# Antibody Fv design against an archaeal DUF2283 domain-containing protein

The target is a DUF2283 domain-containing protein from Archaea: MKVEYDKEADAAYIYLKYPILDGEAKRTIQLNDNIVLDFDKDKKLIGVEILDASSVLNRKALLEVQSS

Starting Fv, numbered sequentially along each chain: VH: EVQLLESGGGLVQPGGSLRLSCAASGFTFFDLLMSWVRQAPGKGLEWVSSIIPEIGDTYYADSVKGRFTISRDNSKNTLYLQMNSLRAEDTAVYYCAREYREPTPFGKITTVWGQGTTVTVSS VL: QAVLTQPASLSASPGASASLTCTLRSGISVGGRRIYWYQQKPGSPPQYLLRYKSGSDKQQGSGVPSRFSGSKDASANAGILLISGLQSEDEADYYCMISQDNRWVFGGGTKLTVL

Structure prediction before any mutation:
Amino acid sequence: MKVEYDKEADAAYIYLKYPILDGEAKRTIQLNDNIVLDFDKDKKLIGVEILDASSVLNRKALLEVQSS
Amino acid sequence: EVQLLESGGGLVQPGGSLRLSCAASGFTFFDLLMSWVRQAPGKGLEWVSSIIPEIGDTYYADSVKGRFTISRDNSKNTLYLQMNSLRAEDTAVYYCAREYREPTPFGKITTVWGQGTTVTVSS
Amino acid sequence: QAVLTQPASLSASPGASASLTCTLRSGISVGGRRIYWYQQKPGSPPQYLLRYKSGSDKQQGSGVPSRFSGSKDASANAGILLISGLQSEDEADYYCMISQDNRWVFGGGTKLTVL
Repeated sequence: MKVEYDKEADAAYIYLKYPILDGEAKRTIQLNDNIVLDFDKDKKLIGVEILDASSVLNRKALLEVQSS
Repeated sequence: EVQLLESGGGLVQPGGSLRLSCAASGFTFFDLLMSWVRQAPGKGLEWVSSIIPEIGDTYYADSVKGRFTISRDNSKNTLYLQMNSLRAEDTAVYYCAREYREPTPFGKITTVWGQGTTVTVSS
Repeated sequence: QAVLTQPASLSASPGASASLTCTLRSGISVGGRRIYWYQQKPGSPPQYLLRYKSGSDKQQGSGVPSRFSGSKDASANAGILLISGLQSEDEADYYCMISQDNRWVFGGGTKLTVL
């Protein structure tokens, strides 16, 4: 499991499978304004994107995501 | 590239019904949120309804709740708005809009708008 | 009582800058929110311009010139769309929007005239 943080976008990505290859994410589901789920062709969850991460993650989680 | 085309607008009497369609064409890899937005003549944009396609959660503006139903047919890649008990204040151009995300981690999210379909509710 | 308030009209000269404001209602802070901006020309659907939350959380729409930019005025509780180097084709209606729990809320729109 790997976590990346894009400081410019304020977005975190949690890789449940790493790496995610080009074209491997086949479906995306938005749960709410802040949480996006990526699935592969077999409907398995491979990644979670957290938008507006500095507003959504608690302080400890945000520090860990930002240090990734 | 994703393109959206609305249809089903027309002239209807108060109390009548219409069903609007929004057909998507091109490669649609990801759909996040699908929405209907309307604009009355000479007025601003007003959000009407949204659906999250995969889980089917629906959201409605208070002005249309109970009268309008948003739905999607995934096999036809089409968004619908069933409008019942129409009123004069429902007269507007109706746009569909879809969020589109690049299929990659940190993919850019954009919004694609259709050209609109006109609904006129008049005696 | 509108959630988002925009001035109805604004005029500016070609080559100048226009600053379009989108003021949030008391009780809703601009600070933690993404502000979305759309342009609409007569007879056309709206087009996405950009979104802005902070200098590190912003996005320019595809093909939107860099002379369009977003910012905030925290003391006025407002989002701002700045258009520099105004051109005649910038004459349009401009709408701000916020998203709350998958519900979209639009401002009333500003008609920008380039004289």

All structures and binding outcomes here are predicted, not measured.

Round 1. Carrying heavy-chain Phe106→Arg, the binder is predicted to attach less firmly. In the starting design, this CDR-H3 ring lies against target Glu4, Tyr5, Asp6, Ala11, Ala12 and Tyr13, and the backbone hydrogen-bonds to target Glu49. The arginine variant cannot be placed reliably. Despite the nearby acids, the site seems to suit a flat, nonpolar ring better than a flexible positive charge.

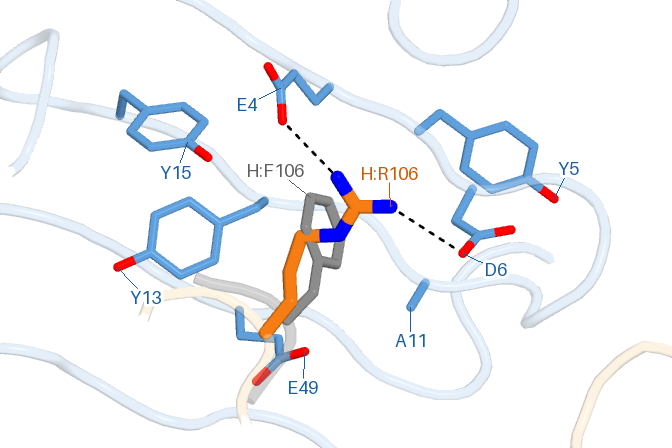
Heavy-chain Phe106→Arg, with the old side chain gray, the new one orange, and target residues including Glu4, Asp6 and Tyr13 blue. Here and below, any dashes link polar atoms that lie close in one sampled model; some don't hold up in repeat predictions, and the text doesn't count them.

Round 2. For heavy-chain Phe30→Leu, the computed call is no real difference. Both side chains rest on target Ala25, Lys26, Arg27 and Thr28, so a smaller hydrophobe appears adequate at this CDR-H1 position for now. The starting design remains the current lead.

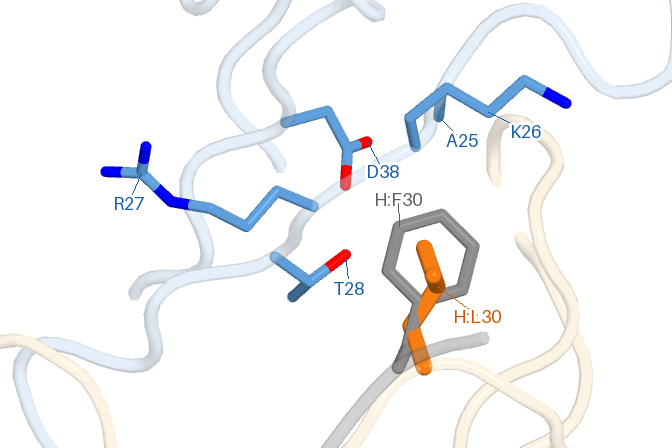
Heavy-chain Phe30→Leu beside target Ala25, Lys26, Arg27 and Thr28.

Round 3. Light-chain Ser56→Tyr and Ser99→Asn leave the modelled hold on the target looser. Ser56 in CDR-L2 touches target Glu8, while Ser99 in CDR-L3 hydrogen-bonds to target Asp33. Larger side chains may fit poorly, but the variant has no dependable pose and neither mutation can be singled out.

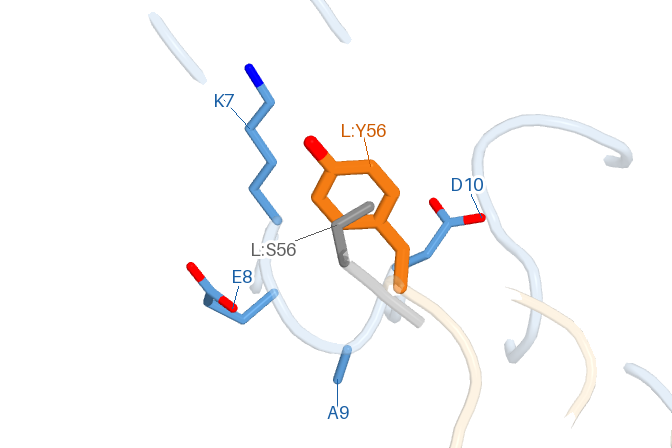
Light-chain Ser56→Tyr near target Lys7, Glu8, Ala9 and Asp10.

Round 4. In the prediction, heavy-chain Pro103→Leu renders the binder less sticky. The proline only grazes target Ala25, and the variant's placement is uncertain, so contacts explain little. Because proline restricts the backbone, it may help hold CDR-H3 in shape.

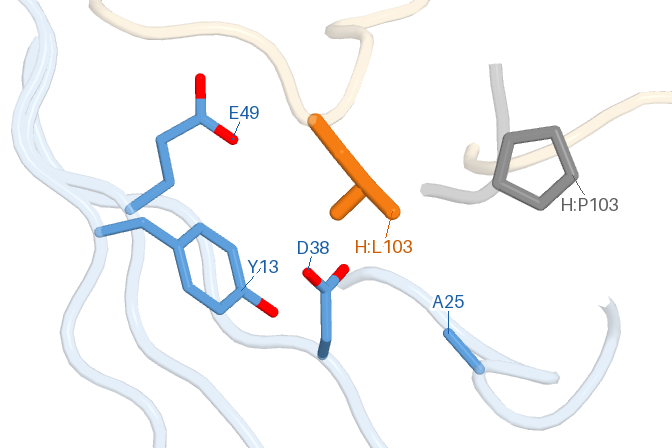
Heavy-chain Pro103→Leu, laid onto the earlier design's pose, with target Tyr13, Ala25, Asp38 and Glu49.

Round 5. If the binder takes on light-chain Arg33→Lys, its engagement is expected to be greatly enhanced. This CDR-L1 mutation keeps the positive charge on a smaller end group. Neither residue contacts the target consistently at this stage, so the contacts do not explain the gain. The variant becomes the current lead.

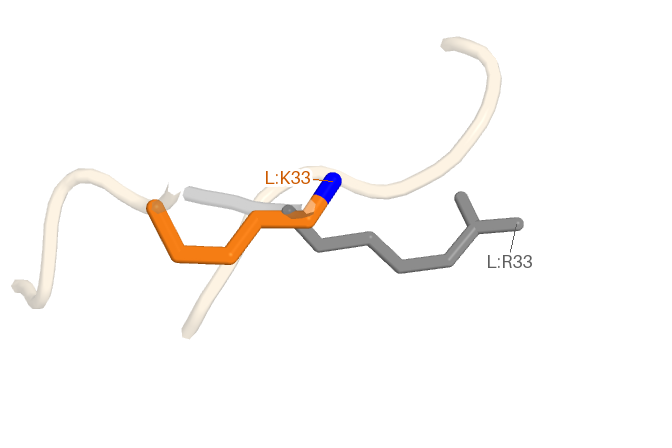
Light-chain Arg33→Lys, with no target residue close enough to draw.

Round 6. The predicted outcome for heavy-chain Phe30→Leu, now made in the new lead, is a large loss. Phe30 here leans only on target Lys26. Leucine keeps that contact and adds target Thr28, while heavy-chain Glu54 gains packing against target Arg27, none of which accounts for the loss. The same mutation is neutral in round 2, so its effect apparently depends on the rest of the binder.

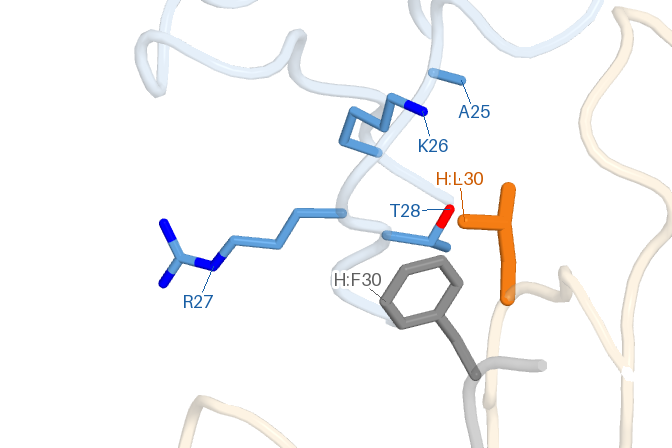
Heavy-chain Phe30→Leu with target Ala25, Lys26, Arg27 and Thr28.

Round 7. Carrying heavy-chain Phe30→Tyr and Ile52→Val plus light-chain Gly55→Asn, the binder is predicted to attach far less firmly. In the current lead, Phe30 meets target Lys26, Ile52 in CDR-H2 meets target Gln30, and Gly55 in CDR-L2 has no stable partner. The variant yields no trustworthy pose. An added hydroxyl, a shorter hydrophobe or reduced backbone freedom could each contribute.

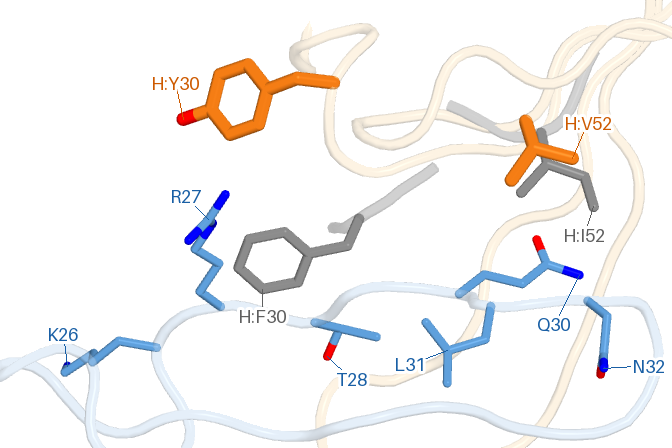
Heavy-chain Phe30→Tyr and Ile52→Val, laid onto the earlier design's pose, near target Lys26, Thr28 and Gln30.

Round 8. For heavy-chain Arg101→Lys with Phe106→Leu, the computed call is much worse. Arg101 in CDR-H3 forms salt bridges with target Asp38 and Glu49, hydrogen-bonds to Thr28 and lies against Val36. Lysine probably cannot span these partners as arginine's broad guanidinium does, and leucine lacks the ring that covers the patch around target Tyr13. The variant cannot be positioned with confidence, and the two effects are not separable.

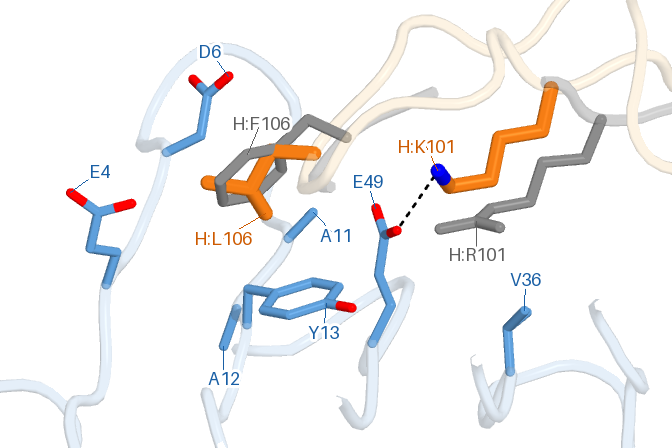
Heavy-chain Arg101→Lys and Phe106→Leu among target Glu4, Asp6, Tyr13, Val36 and Glu49.

Round 9. Heavy-chain Leu33→Met and Thr111→Ile leave the modelled hold about as it was. Position 33 in CDR-H1 hydrogen-bonds to target Gln30 through its backbone with either side chain, and position 111 in CDR-H3 makes no lasting contact before or after. Light-chain Ser56 gains a hydrogen bond to target Glu8, but the current lead stays.

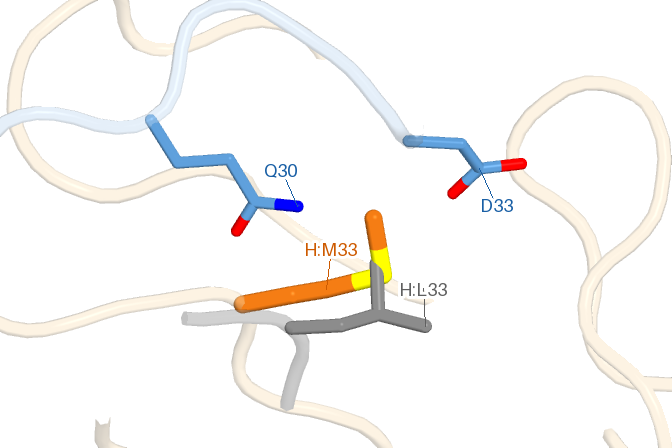
Heavy-chain Leu33→Met near target Gln30 and Asp33.

Round 10. Heavy-chain Leu33→Met, Ile52→Leu and Thr111→Ile render the binder stickier in the prediction. Leu52 sits against target Gln30 as isoleucine did, Met33 keeps the backbone bond, and Ile111 still has no steady partner. Only Ile52→Leu distinguishes this from round 9, so it earns the credit, at least alongside the other two. Branching farther from the backbone may fit target Gln30 better. All three mutations are carried forward.

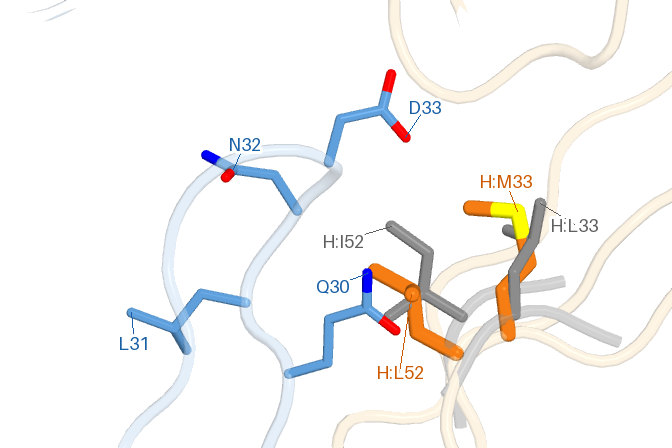
Heavy-chain Ile52→Leu and Leu33→Met beside target Gln30, Leu31, Asn32 and Asp33.

Round 11. If the binder takes on light-chain Gly32→Ser and Ser99→Ala, its engagement is expected to be impaired. Position 32 in CDR-L1 stays marginal, brushing target Asp10 and Asp52 before and Asp52 and Ser55 after. Alanine gives up Ser99's hydrogen bond to target Asp33, and heavy-chain Phe30 loses its packing against target Lys26 and Arg27. The missing hydroxyl is a plausible cause, though it is not tested alone.

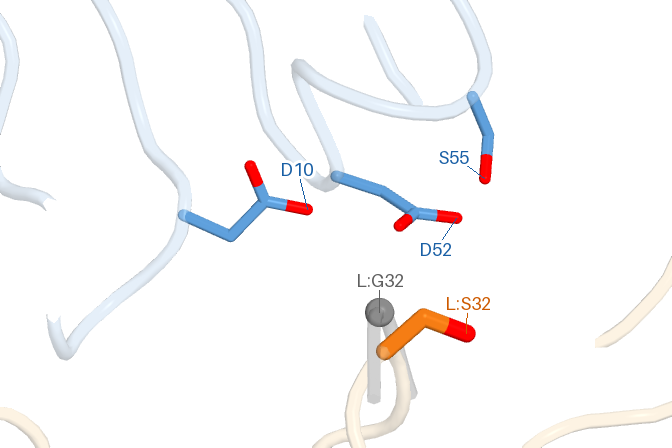
Light-chain Gly32→Ser near target Asp10, Asp52 and Ser55.

Round 12. The predicted outcome for heavy-chain Ile55→Trp and Arg101→His with light-chain Ser99→Lys is a large loss. The mutations replace the CDR-H2 side chain resting on target Leu31, the arginine bridging target Asp38 and Glu49, and the serine bonded to target Asp33. No reliable complex emerges. Histidine, shorter and mostly uncharged, is unlikely to keep the salt bridges, but the bulk of tryptophan or lysine may also matter.

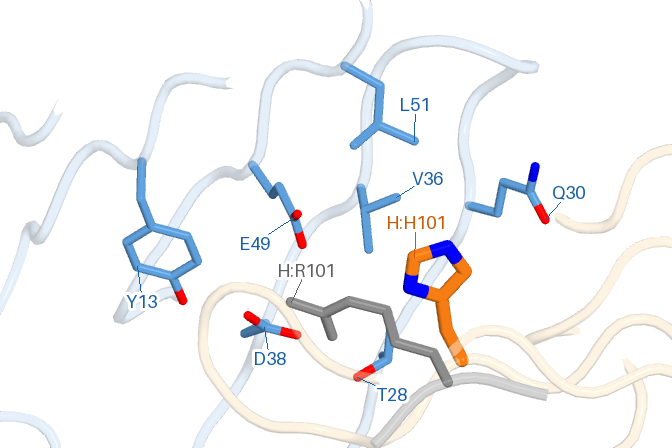
Heavy-chain Arg101→His among target Thr28, Val36, Asp38 and Glu49.

Round 13. Carrying heavy-chain Thr104→Glu and light-chain Ser54→Ala, the binder is predicted to attach more firmly. In CDR-L2, Ser54 touches target Glu8 and hydrogen-bonds to its backbone. Alanine drops that bond and nestles against both Glu8 and Ala9, while light-chain Asp57 loses contact with target Ala9. In CDR-H3, Thr104 skims target Glu49, and glutamate skims both Asp38 and Glu49, with no obvious benefit among like charges. Nonpolar packing by alanine may explain the gain, but neither mutation is isolated. Both join the current lead.

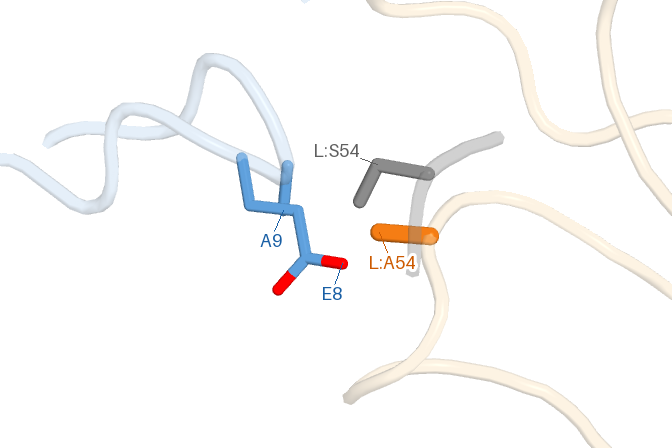
Light-chain Ser54→Ala beside target Glu8 and Ala9.

Round 14. For light-chain Ser56→His, the computed call is worse. Serine's hydrogen bond to target Glu8 gives way to hydrogen bonding and packing with target Asp6. Heavy-chain Phe106 gains packing with target Glu49 but loses Asp6, and light-chain Arg34 gains bonds to target Asp33 and Asn34. Light-chain Ala54 loses target Ala9, and light-chain Lys33 loses a salt bridge it now makes with target Asp52. The larger side chain seems to rearrange its surroundings at a net cost.

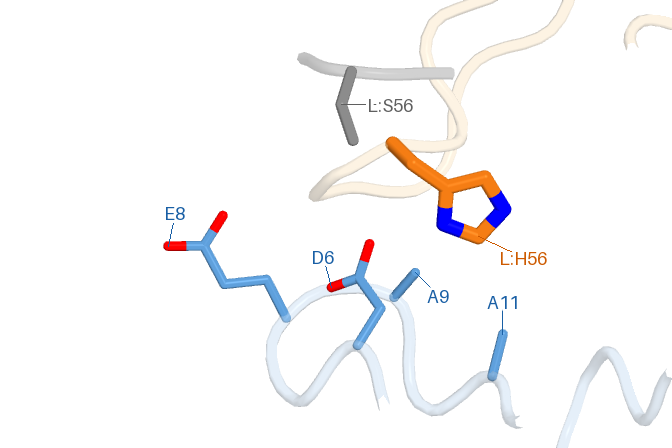
Light-chain Ser56→His with target Asp6, Glu8, Ala9 and Ala11.

Round 15. Heavy-chain Phe106→Tyr leaves the modelled hold much looser. Tyrosine hydrogen-bonds to target Glu4 and keeps the Tyr13 contact and the backbone bond to Glu49, but no longer packs against Glu4, Asp6, Ala11 or Ala12. Accommodating the hydroxyl probably shifts the ring out of its seat.

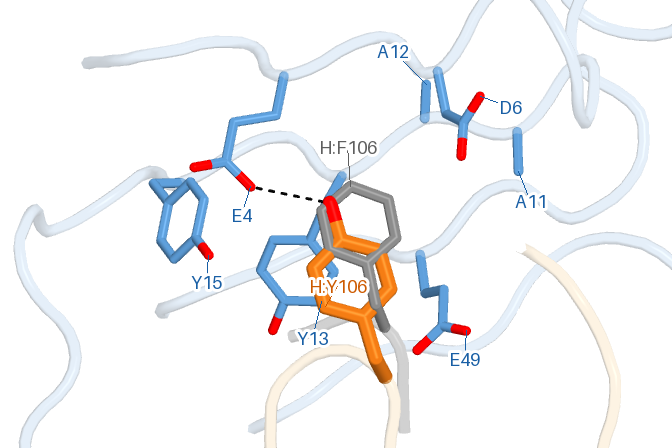
Heavy-chain Phe106→Tyr among target Glu4, Asp6, Ala11, Ala12 and Tyr13.

The best design is the round 13 lead, which is predicted to bind far better than the start. It carries heavy-chain Leu33→Met, Ile52→Leu, Thr104→Glu and Thr111→Ile, with light-chain Arg33→Lys and Ser54→Ala.

Final sequence: VH: EVQLLESGGGLVQPGGSLRLSCAASGFTFFDLMMSWVRQAPGKGLEWVSSILPEIGDTYYADSVKGRFTISRDNSKNTLYLQMNSLRAEDTAVYYCAREYREPEPFGKITIVWGQGTTVTVSS VL: QAVLTQPASLSASPGASASLTCTLRSGISVGGKRIYWYQQKPGSPPQYLLRYKAGSDKQQGSGVPSRFSGSKDASANAGILLISGLQSEDEADYYCMISQDNRWVFGGGTKLTVL

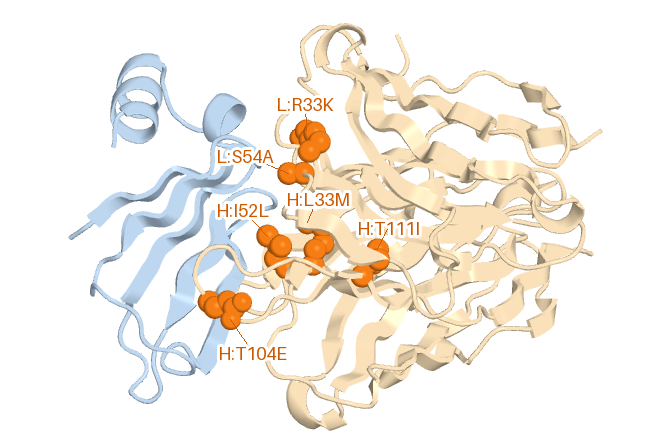
The whole final complex, with the target pale blue, the binder pale orange and side chains that differ from the start as orange spheres.

For this target, the predictions favor an interface built around CDR-H3. Heavy-chain Phe106 lays an unsubstituted aromatic ring over target Ala11, Ala12 and Tyr13, heavy-chain Pro105 rests on target Tyr13, Tyr15 and Ile20, and heavy-chain Arg101 pairs with target Asp38 and Glu49. Elsewhere in the heavy chain, they favor proline at 103, phenylalanine at 30 against target Lys26, and leucine at 52 against target Gln30.

In the light chain, they favor lysine at 33, which ends up paired with target Asp52, and small residues elsewhere: serine at 56 for target Glu8 and, on the evidence of combined mutations only, alanine at 54 for target Ala9 and serine at 99 for target Asp33.

They disfavor a charge or hydroxyl at heavy-chain 106, bulk at light-chain 56, and the combinations that replace heavy-chain Arg101. A new hydrogen bond does not guarantee better predicted binding when existing packing is lost, and a mutation tolerated in one lead needs checking again in the next.